Target, an amidohydrolase-related domain-containing protein from Bacteria: MWGYAAVAGLQAMRLICSGLFDRYPGLKIILGHMGESIPYWMWRIDNRWRNVGIGVTPDPVIDKLRKKPSQYFKENFYITTSGMFWEPALQFCCQVLGADRILFAVDYPPESNRVATEFIESVTMINSDKEKICHLNAEKLFKL
Starting binder, a minibinder of 84 residues: SPLGIDVAAGGWEAREYRNLRTGATLRVALRESDDGEEVELIIVLDSDSVDASVEDIEEFLEEVDDNASNLPDVLNSPSFRVIR

Folding the sequences together gives this model.
């Protein structure tokens, strides 16, 4: 179970490290499961990226990135609640990324719309952030 | 739609891209910019698309970029299917 989440998160990091978002700065990625653990590791990822720059393990592709990895994640990614109806994860991601980058989503039919709705309605947060996550962010992203 | 939202109201076309060489798939949404000169892209990356490599994604982006002024022809190619 965890192995699939790790592979998807690794793929997102491979895209960042490839320089793809320097070539395609307008490209947006939607990444489920509250960001596939990347927000939890974000400080460590940036710290390891900085350490590559001091010559411990040089990487010419990573050295050419215009931004640190967390900046690409915050700017080119949206994360969703699909597969992760858990308030601690949502609150953590709101703190690390801000509410503007989080989308309410359900993997229907494998996931219950009722369980998802009960989750998002029960979360303790300011109403403006909850409305962003529930619909306003997606409306803005898709120009609805 | 990838989020349970009707994105067609915003002018988006939801598709499953398949790399015909590798068989890898991507869930994507494409929109012609208001001036018609660019294609706006959203890729949905999830656990079910873990077989799409960086190369597969770069080939997708290059195919779209090469045909940005003729988005309907891109969307009707064998690489794309309509997602419901």
């Amino acid at each position: 179970m965890w192995g699939y989440a790790a592979v998807a998160g690794l793929q997102a990091m491979r895209l960042i490290c490839s320089g793809l978002f320097d070539r395609y700065p307008g490209l947006k990625i939607i990444l489920g499961h509250m960001g596939e653990s990347i927000p939890y590791w974000m400080w460590r990822i940036d710290n390891r990226w900085r350490n590559v720059g001091i010559g411990v393990t040089p990487d010419p592709v990573i050295d050419k990135l215009r931004k640190k990895p967390s900046q690409y994640f915050k700017e080119n990614f949206y994360i969703t609640t699909s597969g992760m109806f858990w308030e601690p994860a949502l609150q953590f991601c709101c703190q690390v990324l801000g509410a503007d980058r989080i989308l309410f989503a359900v993997d229907y039919p494998p996931e219950s719309n009722r369980v998802a709705t009960e989750f998002i309605e029960s979360v303790t947060m300011i109403n403006s952030d909850k409305e962003k996550i529930c619909h306003l962010n997606a409306e803005k992203l898709f120009k609805l | 739609s990838p989020l349970g939202i009707d994105v067609a109201a915003g002018g988006w076309e939801a598709r499953e891209y398949r790399n015909l060489r590798t068989g890898a798939t991507l869930r994507v949404a494409l929109r012609e910019s208001d001036d018609g000169e660019e294609v706006e892209l959203i890729i949905v990356l999830d656990s079910d698309s873990v077989d799409a490599s960086v190369e597969d994604i770069e080939e997708f982006l290059e195919e779209v970029d090469d045909n940005a002024s003729n988005l309907p022809d891109v969307l009707n190619s064998p690489s794309f299917r309509v997602i419901r």

The site on the target combined a strand, Lys28 to Leu31, with helix residues on either side of it, among them Val7, Gln11, Leu15 and Phe142. Nearby loops added Tyr24, Leu27 and Lys143. In the starting model, the binder's strand 3 (Leu41 to Leu45) ran along the target strand and shared backbone hydrogen bonds with Lys28 and Ile30. Binder loop residues Leu3, Val7 and Trp12 met target Phe142, while Val54, Ile57 and Leu61 on the binder's helix 1 covered Leu15, Leu20, Tyr24 and Leu27. Glu40 formed a salt bridge with target Lys143. Structures and effects alike were computed, not measured: each effect came from comparing the interface scores a structure prediction model gave before and after a change.

Round 1 put G10V + L41I + A52V into the starting design. Predicted affinity was essentially unchanged, and the starting design was kept. Val10 now rested on target Leu144, which Gly10 had only grazed. Ile41 reached target Leu27 but lost the backbone bond to Lys28, while residue 52 kept its backbone bond to Gln11. The gains and losses may simply have offset each other.

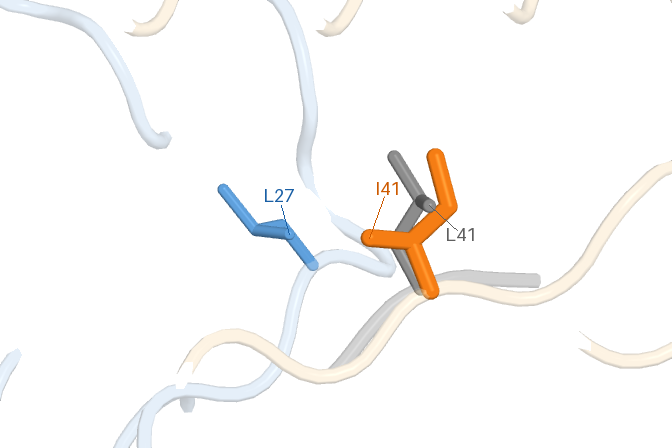
L41I beside the target's Leu27, with the old side chain in gray, the new one in orange and the target in blue. Here and below, any dashes link polar atoms that lie close in one sampled model; the text counts only contacts that most of the models share.

Round 2 tried E40W + I43L + E62I on the same starting design. By the score it was level, so nothing was carried forward. Trp40 lay against target Lys143 but could not keep the salt bridge Glu40 had made, since it has no charge. Leu43 held all of Ile43's contacts with Leu27, Lys28, Ile29 and Ile30. At position 62, the contact with Tyr24 was slight before and after.

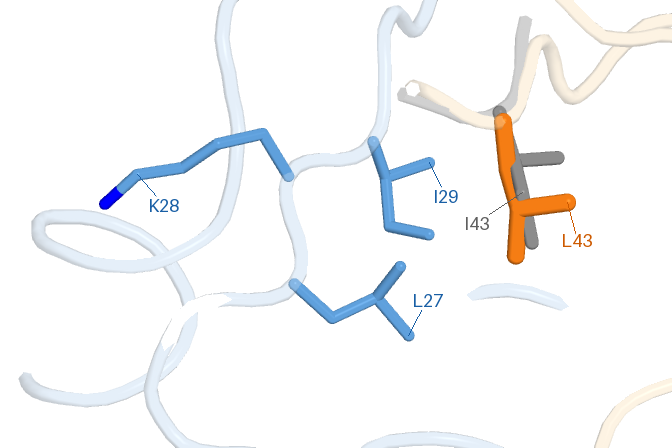
I43L beside the target's Leu27, Lys28 and Ile29.

Round 3 combined W12M + V50I + E62I. The design was inferior by the score, and the starting design stayed in place. Trp12 had covered target Phe142 and bonded to its backbone; Met12 made no lasting contact. Ile50 still touched Val7 and Ala8, and residue 62 still only brushed Tyr24. The whole binder also shifted on the target, so the loss cannot be pinned on one residue, though losing the Trp12 contacts probably contributed.

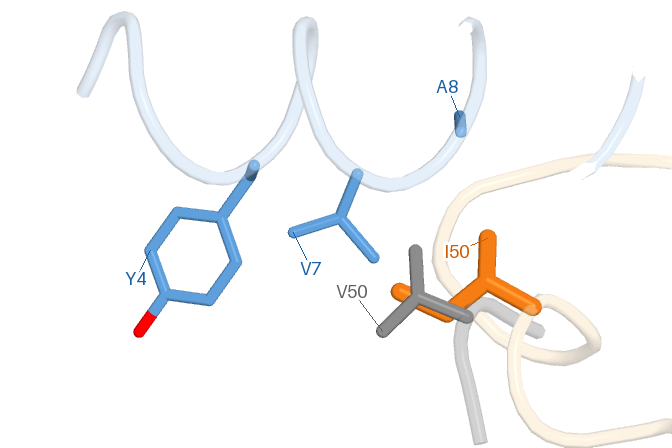
V50I beside the target's Tyr4, Val7 and Ala8.

Round 4 brought in D46N + S47T + V50A, all in the loop after strand 3. Predicted affinity held steady, and the starting design remained the best design so far. Asn46 and Thr47 touched the target as lightly as Asp46 and Ser47 had. Ala50, smaller than valine, kept only slight contact with Val7 and Ala8, which suggests that little depended on that patch.

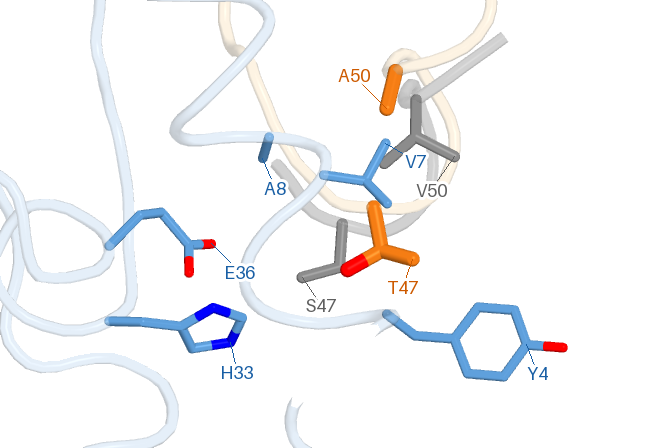
S47T and V50A beside the target's Tyr4, Val7, Ala8, His33 and Glu36.

Round 5 joined G10Q + W12Y + V54Y. Predicted affinity decreased, and the three replacements were dropped. Tyr12 stayed on target Phe142 but without Trp12's hydrogen bond to its backbone. Tyr54 kept Arg14, Leu15 and Ser18 and added a backbone bond to Gln11, and Gln10 settled on Leu144. Elsewhere, Leu41 lost its backbone bond to Lys28. With contacts both won and lost, the cause stayed open.

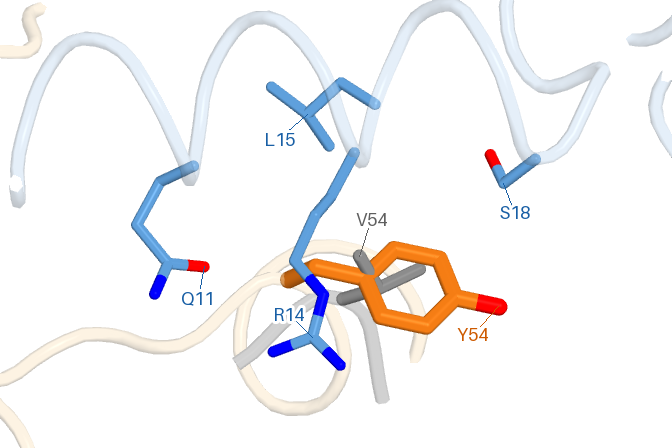
V54Y beside the target's Gln11, Arg14, Leu15 and Ser18.

Round 6 changed strand 3 at three places, L41A + I42N + L45M. The result was inferior by the score, and the starting design stood. Ile42 had sat firmly against target Ile30, Leu141 and Phe142; Asn42 only skimmed them. Ala41 lost the backbone bond to Lys28, and Met45 gave up Ala12 and Leu31. A polar asparagine probably suited that greasy patch poorly, but the three effects were not separated.

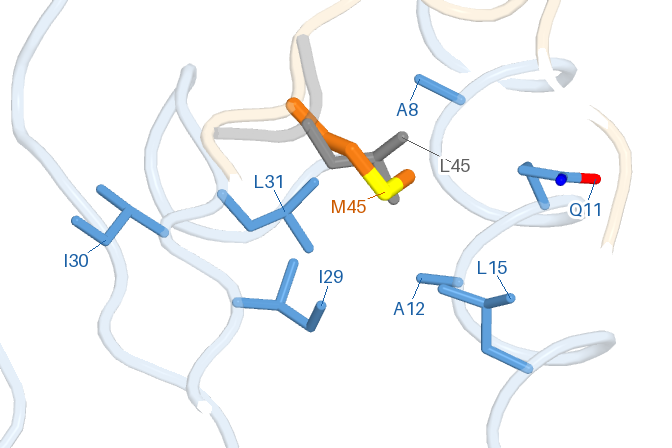
L45M beside the target's Ala8, Gln11, Ala12, Leu15, Ile29, Ile30 and Leu31.

Round 7 paired a strand change with two on helix 1: E40D + E58Q + L61F. Predicted affinity decreased sharply, and none of the three was kept. Asp40 preserved the salt bridge with Lys143. Phe61 held Tyr24 and Leu27 but lost Leu20, and Gln58, now uncharged, still only grazed Arg23. The backbone bond from Leu41 to Lys28 also went. These modest changes do not account for so large a drop.

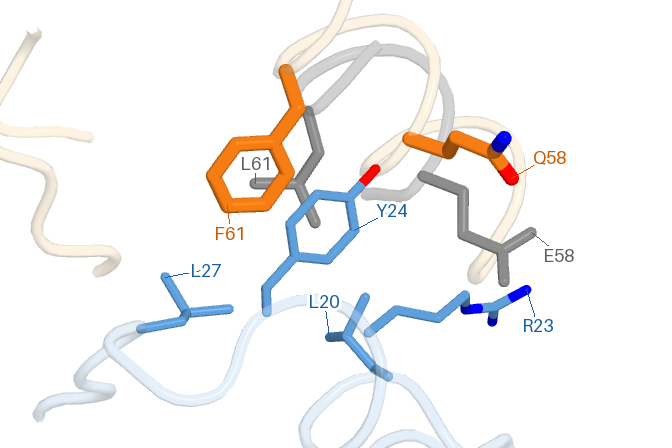
L61F and E58Q beside the target's Leu20, Arg23, Tyr24 and Leu27.

Round 8 introduced R31Y + I42E + V44L. The design was far inferior by the score, and the starting design held its place. Glu42 stayed near target Ile30, Leu141 and Phe142, but a charged side chain is a likely misfit among such oily neighbors. Tyr31 bonded to the backbone of Leu141 and kept Lys143, while Leu44 had less of Ile30 than Val44 did. The binder shifted as well, so the blame remained shared.

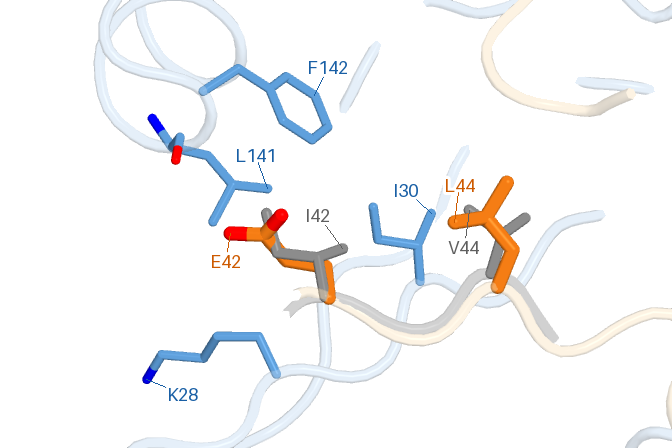
I42E and V44L beside the target's Lys28, Ile30, Leu141 and Phe142.

Round 9 tested W12F + S47D + V50D. There was no real change in predicted affinity, and the starting design was retained. Phe12 still covered target Phe142, though it lacked Trp12's hydrogen bond to the backbone there. Asp47 came near target Asp107, a like charge, and Asp50 let go of Val7 and Ala8. New contacts at Pro2, Leu3 and Ile5 may have made up for these losses.

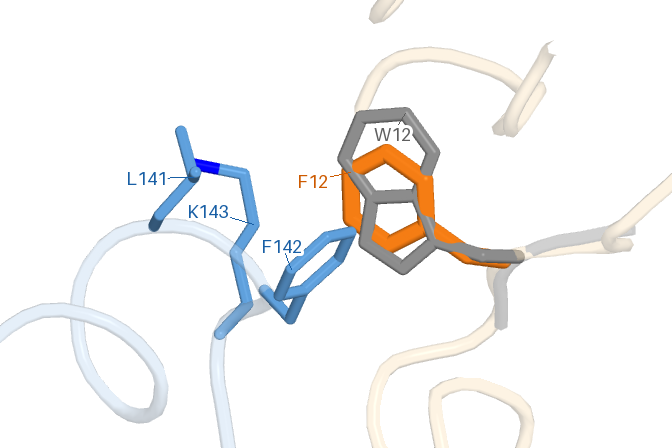
W12F beside the target's Leu141, Phe142 and Lys143.

Round 10 set E40D + L45K + L61N into the starting design. Predicted affinity decreased, so the starting design went forward unaltered. Asp40 again kept the salt bridge. Lys45 bonded to target Gln11 and stayed on Ile29, but lost Ala12 and Leu31; Asn61 kept Tyr24 and lost Leu20 and Leu27. Two oily side chains had become polar, a plausible reason for the decline.

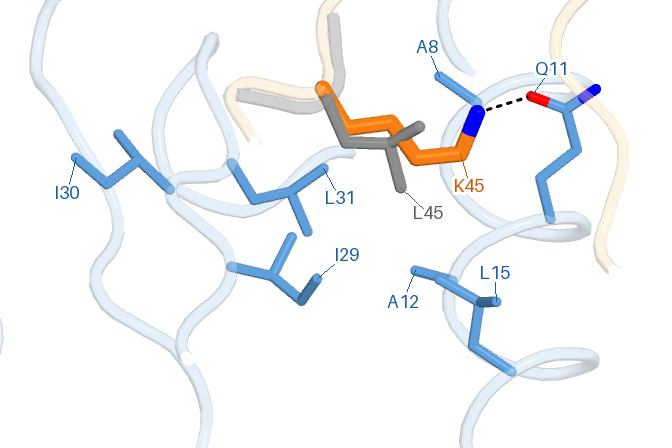
L45K beside the target's Ala8, Gln11, Ala12, Leu15, Ile29, Ile30 and Leu31.

Round 11 made three loop replacements, L3I + G10D + V50G. By the score it matched the starting design, which was kept. Ile3 held the same two target residues as Leu3, Ile30 and Phe142, as might be expected of side chains so alike. Asp10 rested on Leu144, and Gly50 was left with a faint touch on Gln11. Arg31 lost Lys143, and Leu61 lost Leu20.

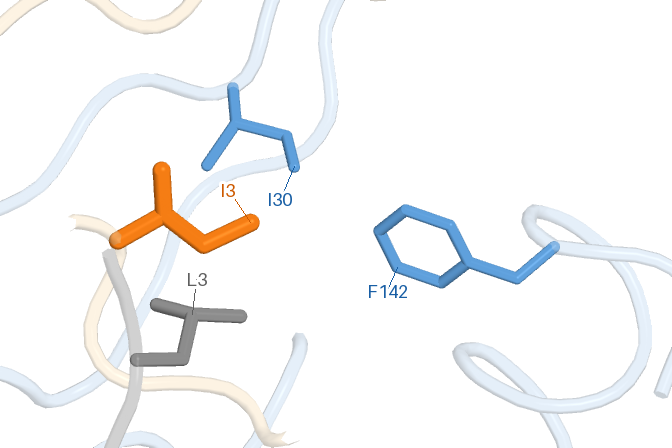
L3I beside the target's Ile30 and Phe142, with the old binder laid onto the new pose.

Round 12 placed P2L + L41V + S69T in the starting design. It was superior by the score, and all three replacements were carried forward. Leu2 now lay on target Phe142, where Pro2 had touched nothing lasting; an oily side chain meeting an aromatic one is a likely source of gain. Val41 only grazed Leu27 and lacked the backbone bond to Lys28. Residue 69 was away from the target before and after. The share of each replacement was not isolated.

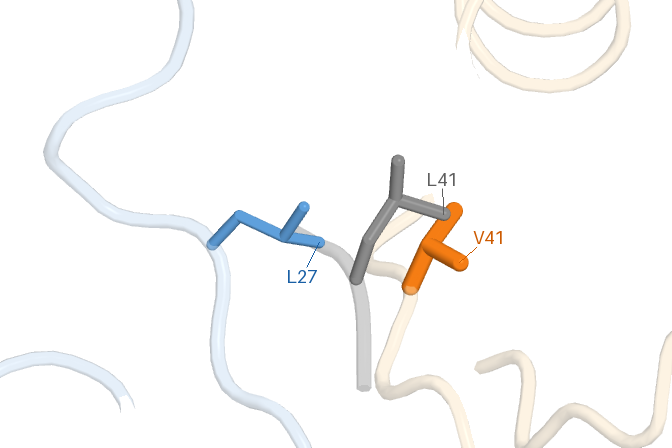
L41V beside the target's Leu27.

Round 13 added D6H + L45H + A52V to this new best design. Predicted affinity decreased, and the additions were left out. His6 gained Ala138, Glu139, Phe142 and Leu144, yet Leu2 and Ile5 both came off Phe142. His45 bonded to Gln11 but lost Ala12, and Val52 lost its backbone bond to Gln11. The new contacts apparently did not repay the old ones.

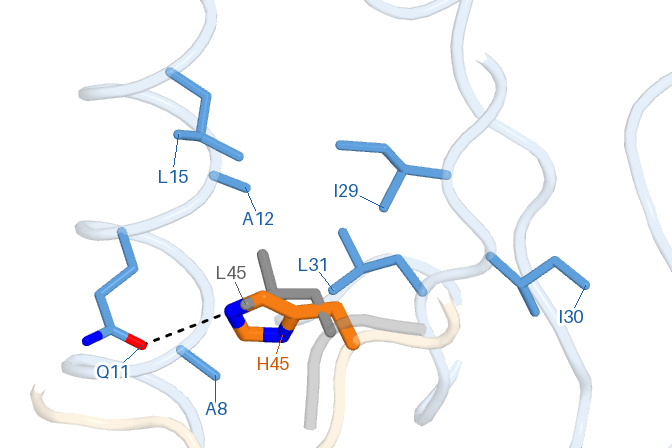
L45H beside the target's Ala8, Gln11, Ala12, Leu15, Ile29, Ile30 and Leu31.

Round 14 trimmed three side chains, L3A + I57V + L61A. Predicted affinity stayed about where it was, and the best design so far did not change. Ala3 gave up a backbone pairing with target Val106 and touched Ile30 instead. Val57 kept Leu15 but not Leu20, and Ala61 kept Tyr24 but not Leu27. Val41 regained Leu27 and the backbone bond to Lys28, which may have balanced the trimming.

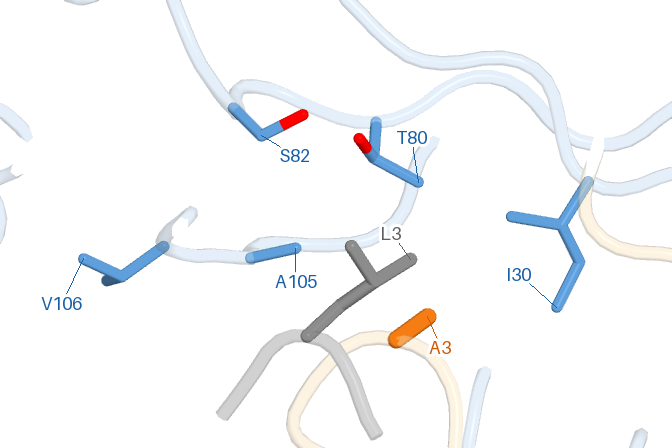
L3A beside the target's Ile30, Thr80, Ser82, Ala105 and Val106.

Round 15 took up I43M + S47D + A68P. The design was superior by the score, and all three replacements joined the best design so far. Met43 kept both backbone bonds, to Lys28 and Ile30, and stayed on Ile29 while leaving Leu27. Val41 took up Leu27 and bonded to Lys28, and Leu45 returned to Ile29. Positions 47 and 68 had no lasting target contact, so the better strand contacts may explain the gain, though no variant isolated them.

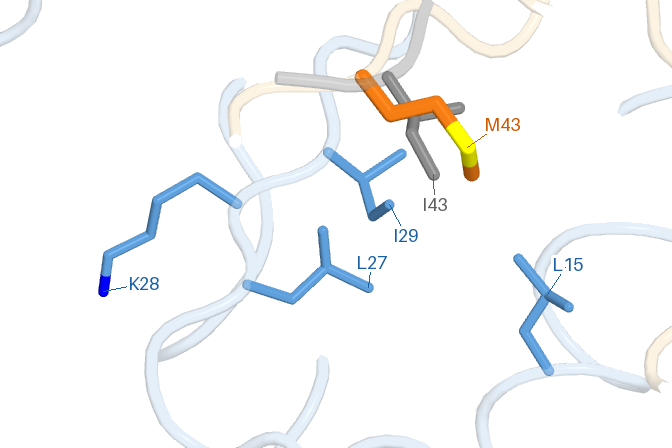
I43M beside the target's Leu15, Leu27, Lys28 and Ile29.

Round 16 applied M43A + I57Q + E58D. Predicted affinity decreased sharply, and the previous best was kept. Ala43 retained its backbone bonds but lost Ile29. Gln57 lost Leu15, and Asp58 exchanged a salt bridge with Arg23 for one with Arg14, leaving Leu20 and Tyr24. The binder also shifted. Losing oily contact at several points probably hurt, with no single culprit shown.

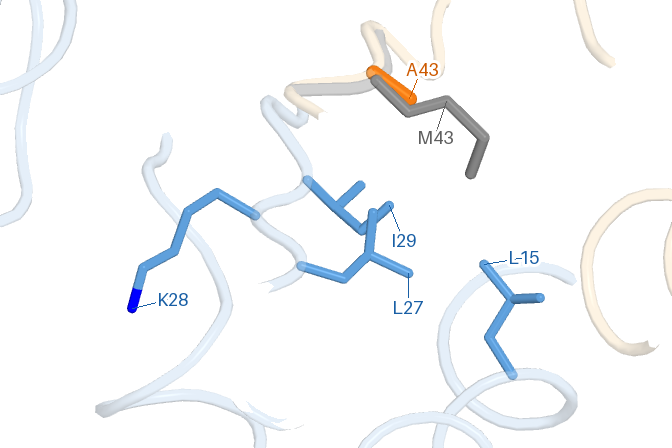
M43A beside the target's Leu15, Leu27, Lys28 and Ile29.

Round 17 substituted D34E + E40S + V41L. The outcome was inferior by the score, and the replacements were discarded. Leu41 stayed on target Leu27 but dropped the backbone bond to Lys28, and Leu45 came off Ile29. Ser40 lost even the light touch Glu40 had on Lys143, while residue 34 was clear of the target throughout. Weaker strand contacts may have contributed.

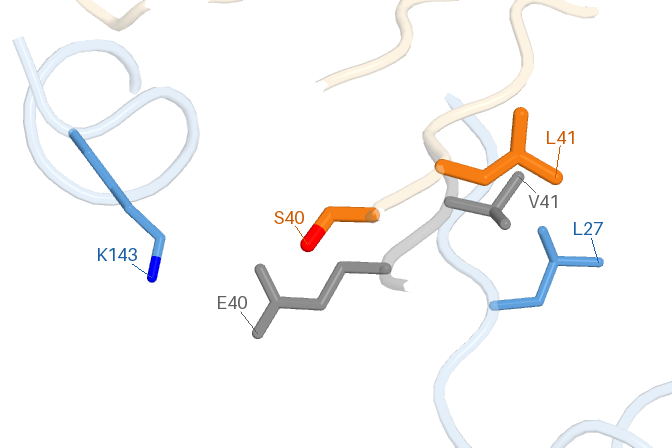
V41L and E40S beside the target's Leu27 and Lys143.

Round 18 tested I42T + M43I + E62R. Predicted affinity decreased, and the best design so far survived. Thr42 held Ile30 and Phe142 but lost Leu141, perhaps because it is more polar than isoleucine. Ile43 recovered Leu27 and kept its backbone bonds, yet Val41 lost its own to Lys28. Arg62 merely brushed Tyr24, as Glu62 had.

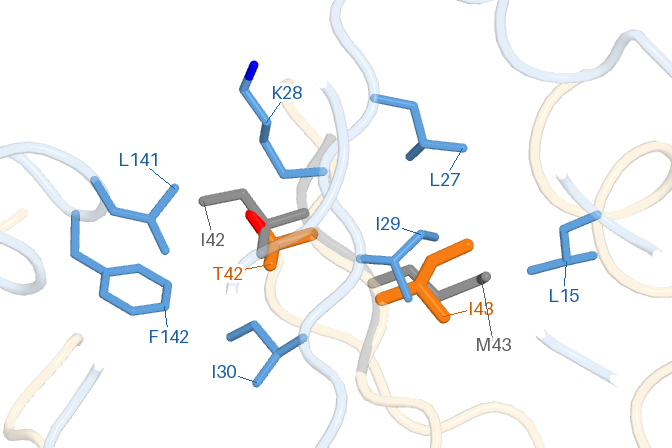
M43I and I42T beside the target's Leu15, Leu27, Lys28, Ile29, Ile30, Leu141 and Phe142.

Round 19 assembled G10A + E40Q + S49G. The design was inferior by the score, and the best design so far stayed as it was. Ala10 gained Leu144, Gln40 still skimmed Lys143, and Gly49 lost a faint touch on Gln11. Farther off, Ile5 left Phe142 and Glu58 left Leu20. Those indirect losses may matter more than the direct changes, but the contacts do not settle it.

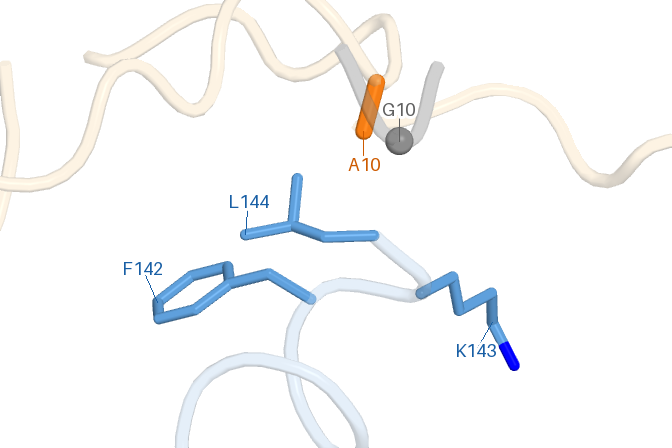
G10A beside the target's Phe142, Lys143 and Leu144.

The overall best was the design from round 15, carrying P2L + L41V + I43M + S47D + A68P + S69T. It was far superior to the start by the score, with a confidently predicted interface: SLLGIDVAAGGWEAREYRNLRTGATLRVALRESDDGEEVEVIMVLDDDSVDASVEDIEEFLEEVDDNPTNLPDVLNSPSFRVIR

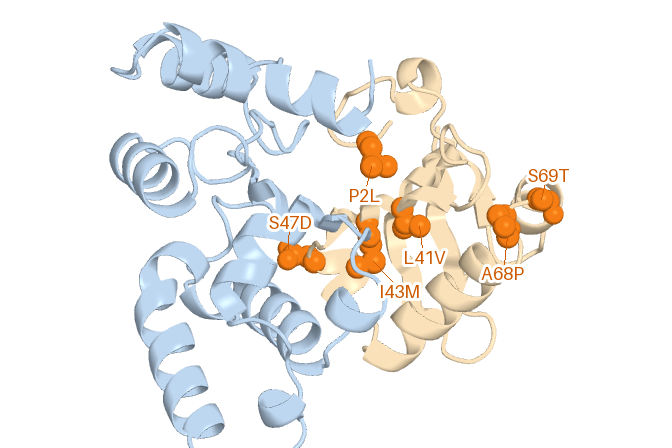
The whole final complex, with the target in pale blue, the binder in pale orange and the side chains that differ from the start as orange spheres.

The predictions favored a binder whose strand 3 ran along the target's Lys28 to Leu31 with oily side chains. Position 42 should stay isoleucine, against Ile30, Leu141 and Phe142: asparagine, glutamate and threonine all came with losses, though always in company. Position 45 favored leucine over methionine, lysine or histidine, with the same caution. Position 43 accepted isoleucine, leucine or methionine, with methionine in the best design, while alanine came with a sharp drop. At 41, valine was in both improved designs, and the change back to leucine accompanied a loss.

Around target Phe142, the predictions favored oily residues such as Leu2 and an aromatic at 12. Tryptophan and phenylalanine scored alike there; methionine and tyrosine appeared only in weaker designs. On helix 1, an oily residue at 57 suited Leu15: valine was tolerated, glutamine was not, in a round with other changes. Position 61 tolerated alanine but fared badly with asparagine or phenylalanine, so filling more space there is no safe bet. Glu58 is best kept, since both of its replacements came in sharply weaker designs. Glu40 is a reasonable default near Lys143, though tryptophan cost nothing overall and aspartate kept the salt bridge in two designs that still fell. Position 50 was forgiving, with alanine, aspartate and glycine all neutral. Above all, the predictions advise against putting polar or charged groups into the oily strand patch.